Mutating a nanobody against an ASCH domain-containing protein

The target is an ASCH domain-containing protein from the Terrabacteria group: MIISERTAQFGWEDDDGRGMRIIRMIMDGSKTATCSPMFSYTEDELAEIYANKDQIVTVIDKDERPWCNIRMLDVFETPFGDPDPRLVSGEGAGEDAEKFRQDHRLEWKDWFEEQGYALTEQMMLVAEVFELVEVAE

The starting nanobody, numbered sequentially along its chain, is: QVQLVESGGGLVQAGGSLRLSCAASGYGVDLYRMGWYRQAPGKERELVAGISSSGSKTYYADSVKGRFTISRDNAKNTVYLQMNSLKPEDTAVYYCAARKPFPLALSYWGQGTQVTVSS

Folding the sequences together gives this model.
């Protein structure tokens, strides 16, 4: 597998293997989108995220080991309270936007509490939709 | 953009201690998770220790657990790695890294500091 200079990293301190579970979902096709709170990025960082559109990105774990390549099909903004259907289904919630919101309230709870931020329905997300291209041996 | 500068490396006898520092500058440093990676000659880079943005959560590789302690002082934008009971196998270049807790957040790296543990 050819390693791209563009990477997406999954895996965190004390994540109890969650990062690898996410990578396996990407490799088995059950995860085709991801998102992040838009306010957490600088203007330059957002520009780099948008530059991933139509590019090959290498998925890496917390130790920077490569697992698969994805193609970034689209990068866009969507509000947390009314999320784009491609993001909802790509994150495994089917058509259930409330399940999408509840899953992310739980997933992001610790970080928002640590920083003192509120996760509101008006909060903008930056979202990426992608497809699996190749799995590393 | 975040810039990271490591210091505190050097030569130390086995059983000794070193304290590494990582001075961070740039916008929003307090939003980043920080980590120490190391790379020995001919080996892959490995995550040694990590700390959450607030300092409330930590991670240690099994090879250093109980001997190394990561901490941060957000008022000074500095991350520390206290390394005790050093062994020759701890010899490596140590890198400070910063990333947000989101998958496509950019990672920032320092230039590295050499740690050499002699027997």

Every structure and binding outcome here comes from computation rather than experiment.

1. The first design carries T58A+K100Y. The binder's Thr58 (CDR2) grazes target Asp14, while Lys100 (CDR3) hydrogen-bonds to the target's Ser40 backbone and forms a salt bridge with its Glu45. Per the model, the pair probably lowers affinity greatly. No reliable complex emerges to inspect, though losing the lysine's charge pairing is a plausible cause. The starting nanobody remains the parent sequence.

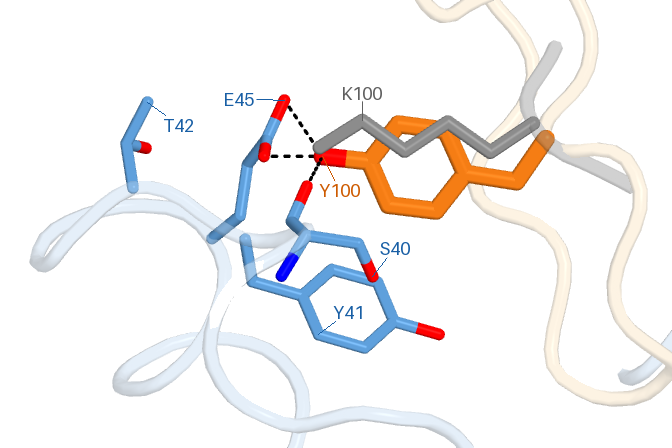
K100Y beside target Ser40, Tyr41, Thr42 and Glu45, with the old side chain gray, the new one orange and target residues blue. In every panel, a dashed line is a polar contact in that particular model; a bond that most other predictions lack is treated as absent in the text.

2. L106P replaces a CDR3 leucine resting against target Glu45 and Glu48. In silico, it should raise affinity, and it enters the parent sequence. Proline still meets Glu45, and binder Pro103 gains contact with target Ala8. Proline's restricted backbone may favor the loop's bound shape.

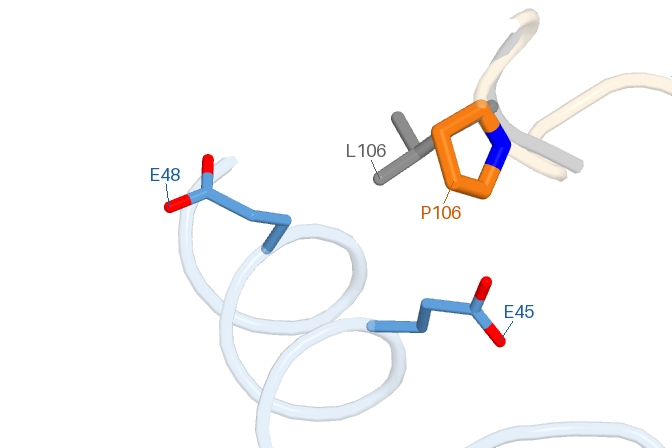
L106P with target Glu45 and Glu48.

3. D30S+S107H alters CDR1 Asp30, which skims target Gln115, and CDR3 Ser107, which has no consistent partner. The pair is predicted to render the binder more potent and is retained. Ser30 hydrogen-bonds through its backbone to Gln115, His107 bonds to target Gln9, and the binder's Leu31 backbone bonds to target Trp111. Either mutation could supply the benefit.

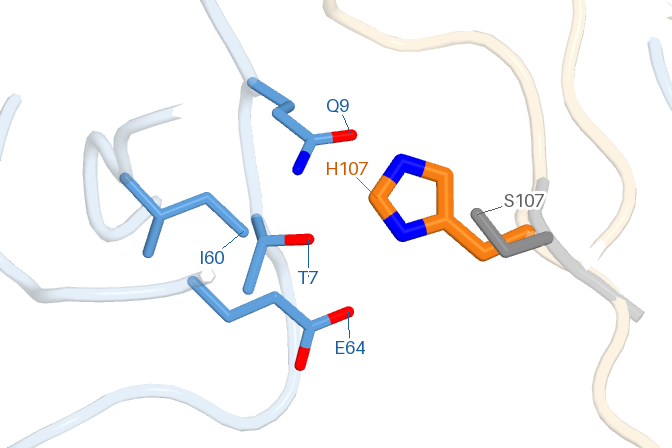
S107H with target Thr7, Gln9, Ile60 and Glu64.

4. L31F+S53I changes CDR1 Leu31, lying against target Trp111 and Gln115, and CDR2 Ser53, hydrogen-bonded to target Glu114 and Gln115. Per the model, affinity probably falls, so the parent sequence stands. Phe31 rests only on Gln115, and Ile53 hardly engages the target. Isoleucine has no hydroxyl to offer this polar helix surface, which may explain the loss.

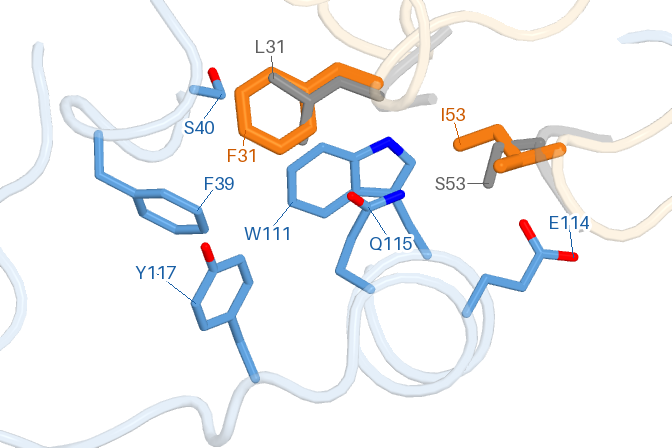
L31F+S53I near target Trp111, Glu114 and Gln115.

5. L31F+Y59H pairs the same CDR1 mutation with one at CDR2 Tyr59, which contacts target Glu13 and Lys62. In silico, the design should raise affinity, and it becomes the parent sequence. Phe31 now nestles among target Phe39, Ser40, Trp111, Gln115 and Tyr117, while His59 keeps Glu13 and hydrogen-bonds to target Asp63. Filling the aromatic pocket plausibly helps, although His59 may contribute. The contrast casts suspicion on S53I in design 4.

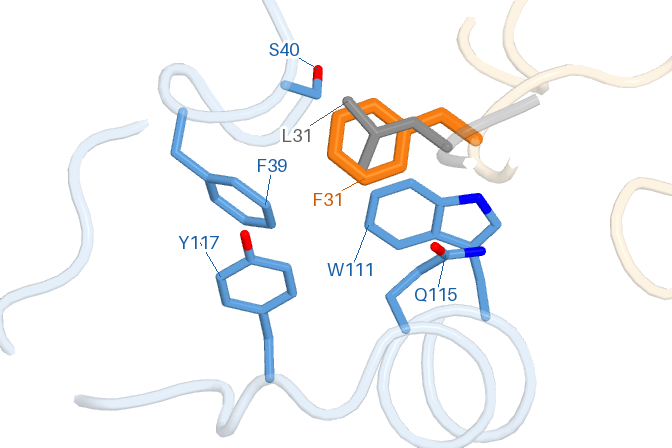
L31F with target Phe39, Ser40, Trp111, Gln115 and Tyr117.

6. Y27D replaces a CDR1 tyrosine that leans on target Thr42 and hydrogen-bonds to the target's Phe39 backbone. It is predicted to render the binder less potent and is dropped. Asp27 only brushes Thr42, and is probably too short to span the gap that tyrosine bridges.

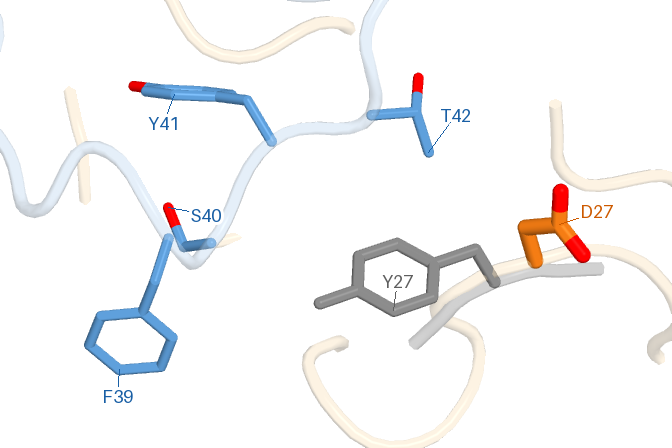
Y27D with target Phe39, Ser40, Tyr41 and Thr42.

7. I51V+F102S alters CDR2 Ile51, whose backbone bonds to target Glu13, and CDR3 Phe102, seated among target Ser36, Pro37, Trp108 and Trp111. Per the model, affinity probably drops sharply, and neither mutation is kept. The binder cannot be placed with confidence. Removing a ring from a largely nonpolar pocket seems a likelier cause than trimming isoleucine.

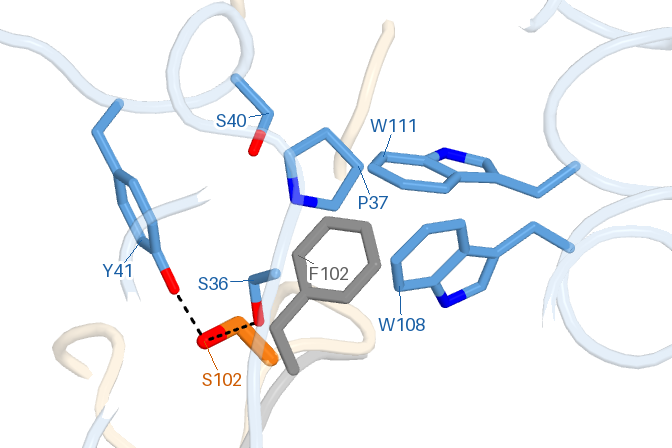
F102S near target Ser36, Pro37, Trp108 and Trp111.

8. F31Y+K100T adds a hydroxyl to the binder's ring in the Phe39 pocket of the target and replaces the lysine paired with target Glu45. In silico, this should lower affinity, so the parent sequence stays. Tyr31 preserves most pocket contacts, whereas Thr100 loses both the salt bridge and the bond to target Ser40. That points to K100T without clearing F31Y.

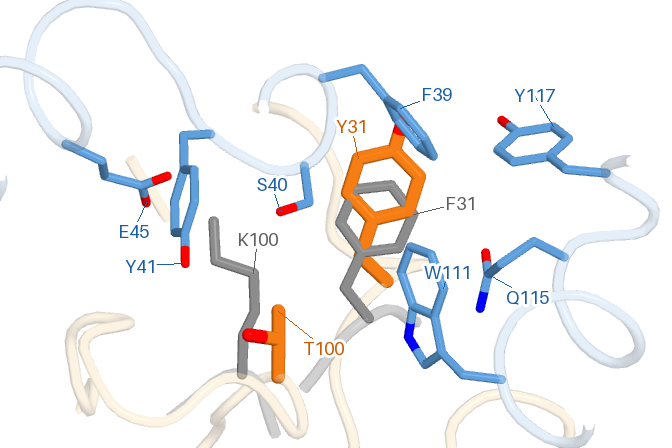
F31Y+K100T near target Phe39, Ser40, Glu45, Trp111 and Tyr117.

9. F31Q+P106L exchanges the binder's pocket-filling Phe31 and reverts Pro106, which lies against target Glu45 and Glu48. The pair is predicted to render the binder far less potent and is discarded. Leu106 touches the same glutamates, but Gln31 loses target Phe39, Ser40 and Tyr117. An underfilled pocket and a looser CDR3 may both contribute.

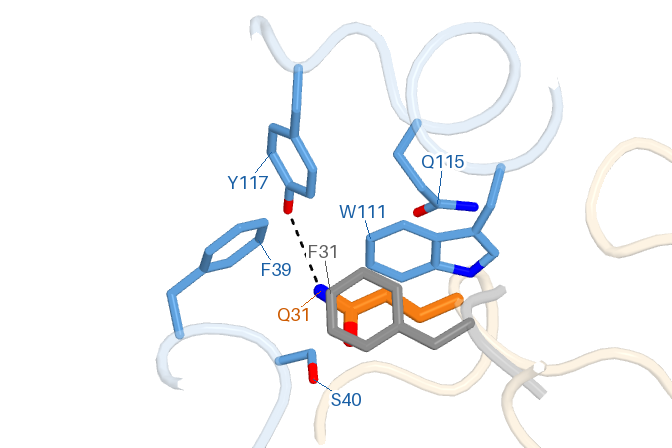
F31Q with target Phe39, Ser40, Trp111, Gln115 and Tyr117.

10. T58L+P106R changes binder Thr58, now just brushing target Glu13, and the same proline beside the target's glutamates. Per the model, affinity probably declines, and the parent sequence is unchanged. Leu58 remains peripheral, while Arg106 forms a salt bridge with target Glu48. A complementary charge may not repay the loss of proline's rigidity, though T58L could share the blame.

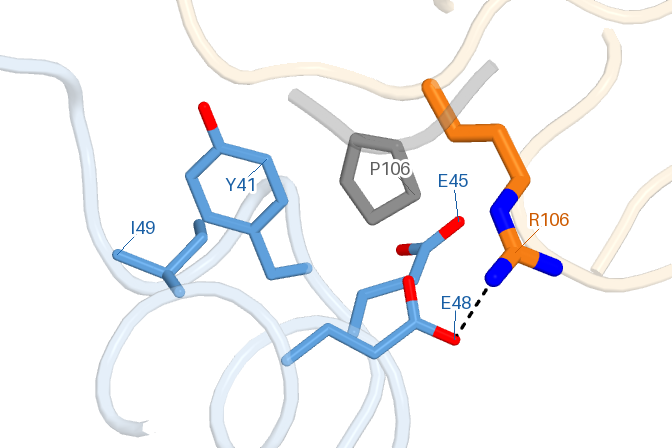
P106R with target Tyr41, Glu45, Glu48 and Ile49.

11. F102Y adds a hydroxyl to the CDR3 ring that contacts target Ser36, Pro37, Trp108 and Trp111. In silico, it should lower affinity steeply, and it is rejected. Tyr102 keeps Ser36 and Pro37 but loses both tryptophans. The pocket apparently cannot accommodate a polar group at the ring's tip.

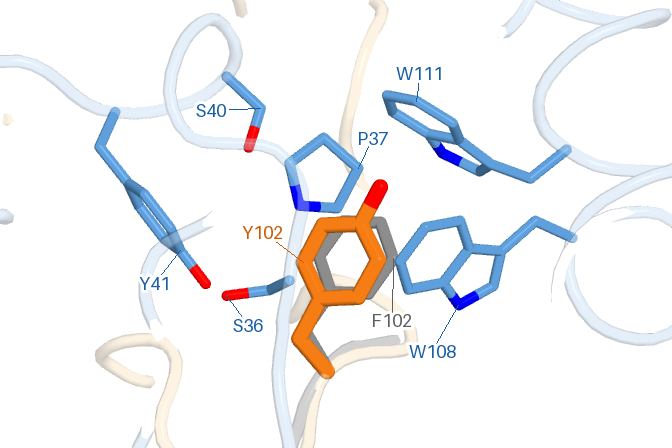
F102Y near target Ser36, Pro37, Trp108 and Trp111.

12. L104W+H107R alters CDR3 Leu104, which contacts target Ala8, Met72 and Glu128, and His107, which in this parent sequence only grazes target Glu64. The pair is predicted to render the binder less potent and is set aside. Trp104 additionally reaches target Thr34, Ile49 and Phe130, while Arg107 bonds to target Gln9 and pairs with Glu64. These richer contacts do not explain the result, although binder Arg33 does lose its salt bridge to target Glu13.

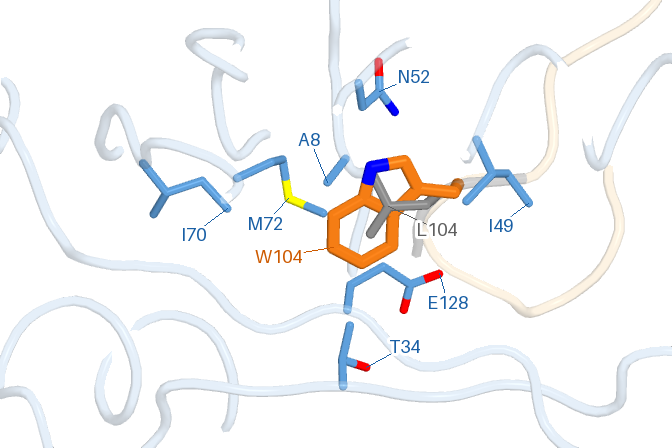
L104W near target Ala8, Thr34, Ile49, Met72 and Glu128.

13. S54E+F102W replaces CDR2 Ser54, hydrogen-bonded to target Glu114, and enlarges the ring beside target Trp108 and Trp111. Per the model, affinity probably changes little, and the parent sequence stands. Trp102 keeps phenylalanine's partners, adds target Tyr41 and bonds to target Ser40, while Glu54 puts a negative charge near Glu114. The pocket seems to accept a larger ring, but the mutations may either cancel or both be neutral.

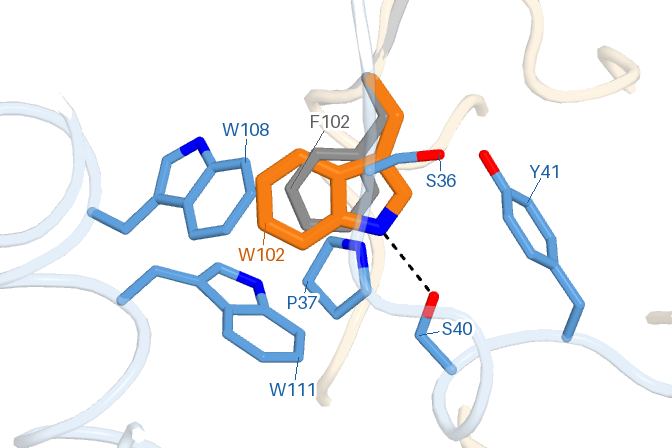
F102W with target Ser36, Pro37, Ser40, Tyr41, Trp108 and Trp111.

14. F31N+H107Q puts amides in place of the binder's pocket-bound Phe31 and its His107, at the edge of target Glu64. In silico, affinity should fall greatly, and neither is adopted. Gln107 stays as marginal as histidine, while Asn31 scarcely reaches the pocket walls. The missing phenyl ring is the likelier cause.

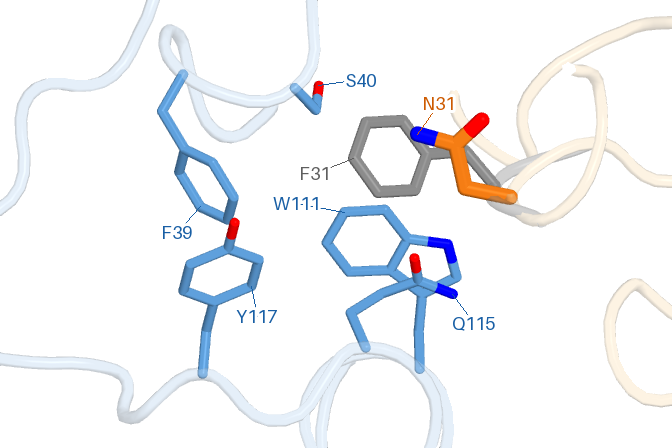
F31N with target Phe39, Ser40, Trp111, Gln115 and Tyr117.

15. F31R changes only the CDR1 residue surrounded by target Phe39, Trp111 and Tyr117. It is predicted to render the binder less potent and is not kept. Arg31 retains the backbone hydrogen bond to Trp111 but none of the packing, suggesting that a flexible, charged chain substitutes poorly for a ring here.

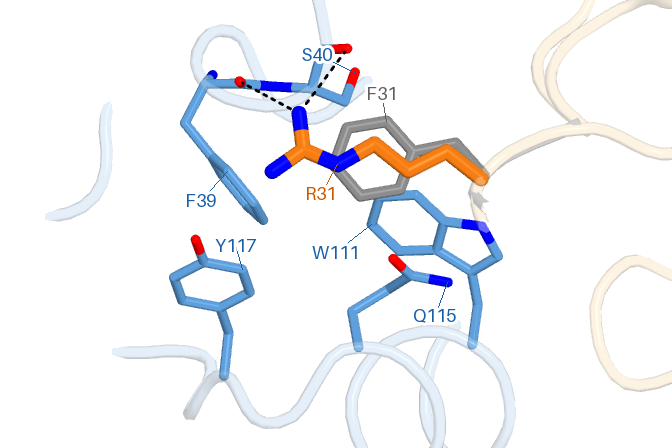
F31R with target Phe39, Ser40, Trp111, Gln115 and Tyr117.

16. Y27P+F31Y alters binder Tyr27, bonded to the target's Phe39 backbone, and Phe31 in the adjoining pocket. Per the model, affinity probably falls sharply, and the pair is dropped. Tyr31 gains a hydrogen bond to target Tyr117 but leaves Phe39 and Ser40, while Pro27 touches target Thr42 without tyrosine's hydrogen bond. Together they appear to loosen CDR1's hold around Phe39.

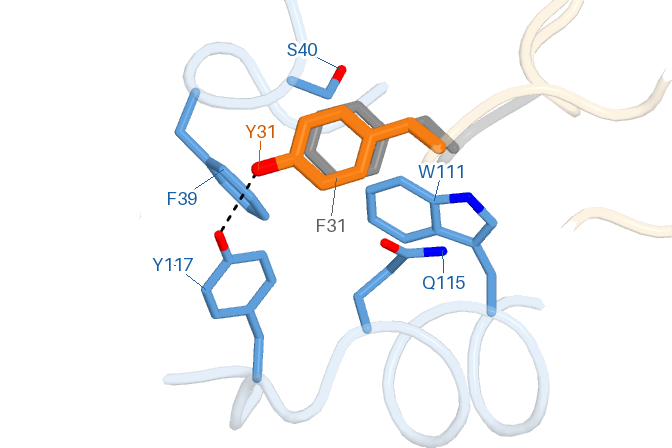
F31Y with target Phe39, Ser40, Trp111, Gln115 and Tyr117.

Design 5 is the best overall, carrying D30S+L31F+Y59H+L106P+S107H. Its interface is modelled with confidence, and it is predicted to bind far better than the starting nanobody: QVQLVESGGGLVQAGGSLRLSCAASGYGVSFYRMGWYRQAPGKERELVAGISSSGSKTHYADSVKGRFTISRDNAKNTVYLQMNSLKPEDTAVYYCAARKPFPLAPHYWGQGTQVTVSS

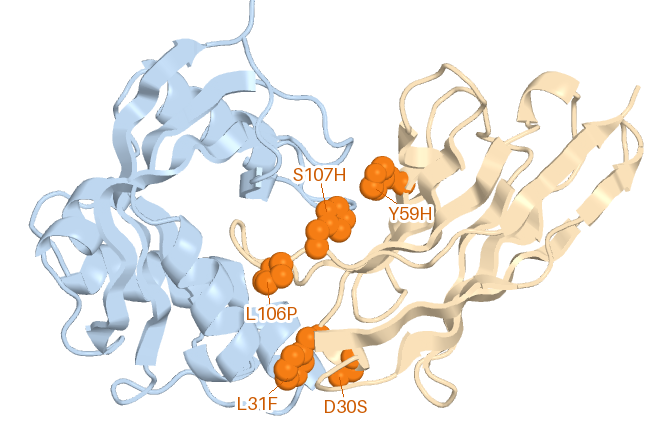
The final complex, with the target pale blue, the binder pale orange and side chains that differ from the start as orange spheres.

The predictions favor a binder that fills two aromatic pockets: Phe31 against target Phe39, Trp111 and Tyr117, and Phe102 against target Pro37, Trp108 and Trp111. Tryptophan may also serve at binder position 102, and proline is preferred at 106. Around this core, the favored design keeps polar links from binder Tyr27 to the target's Phe39 backbone, from Lys100 to target Glu45, and from Ser53 to target Glu114. The binder's Ser30, His59 and His107 accompany predicted gains, but none is tested alone.

The predictions most directly disfavor Asp27, Arg31 and Tyr102 in the binder. With less certainty, paired mutations also argue against amides at 31, isoleucine at 53, serine at 102 and replacing Lys100. Extra bulk at 104 or new salt bridges from 106 and 107 bring no predicted gain in the combinations tried.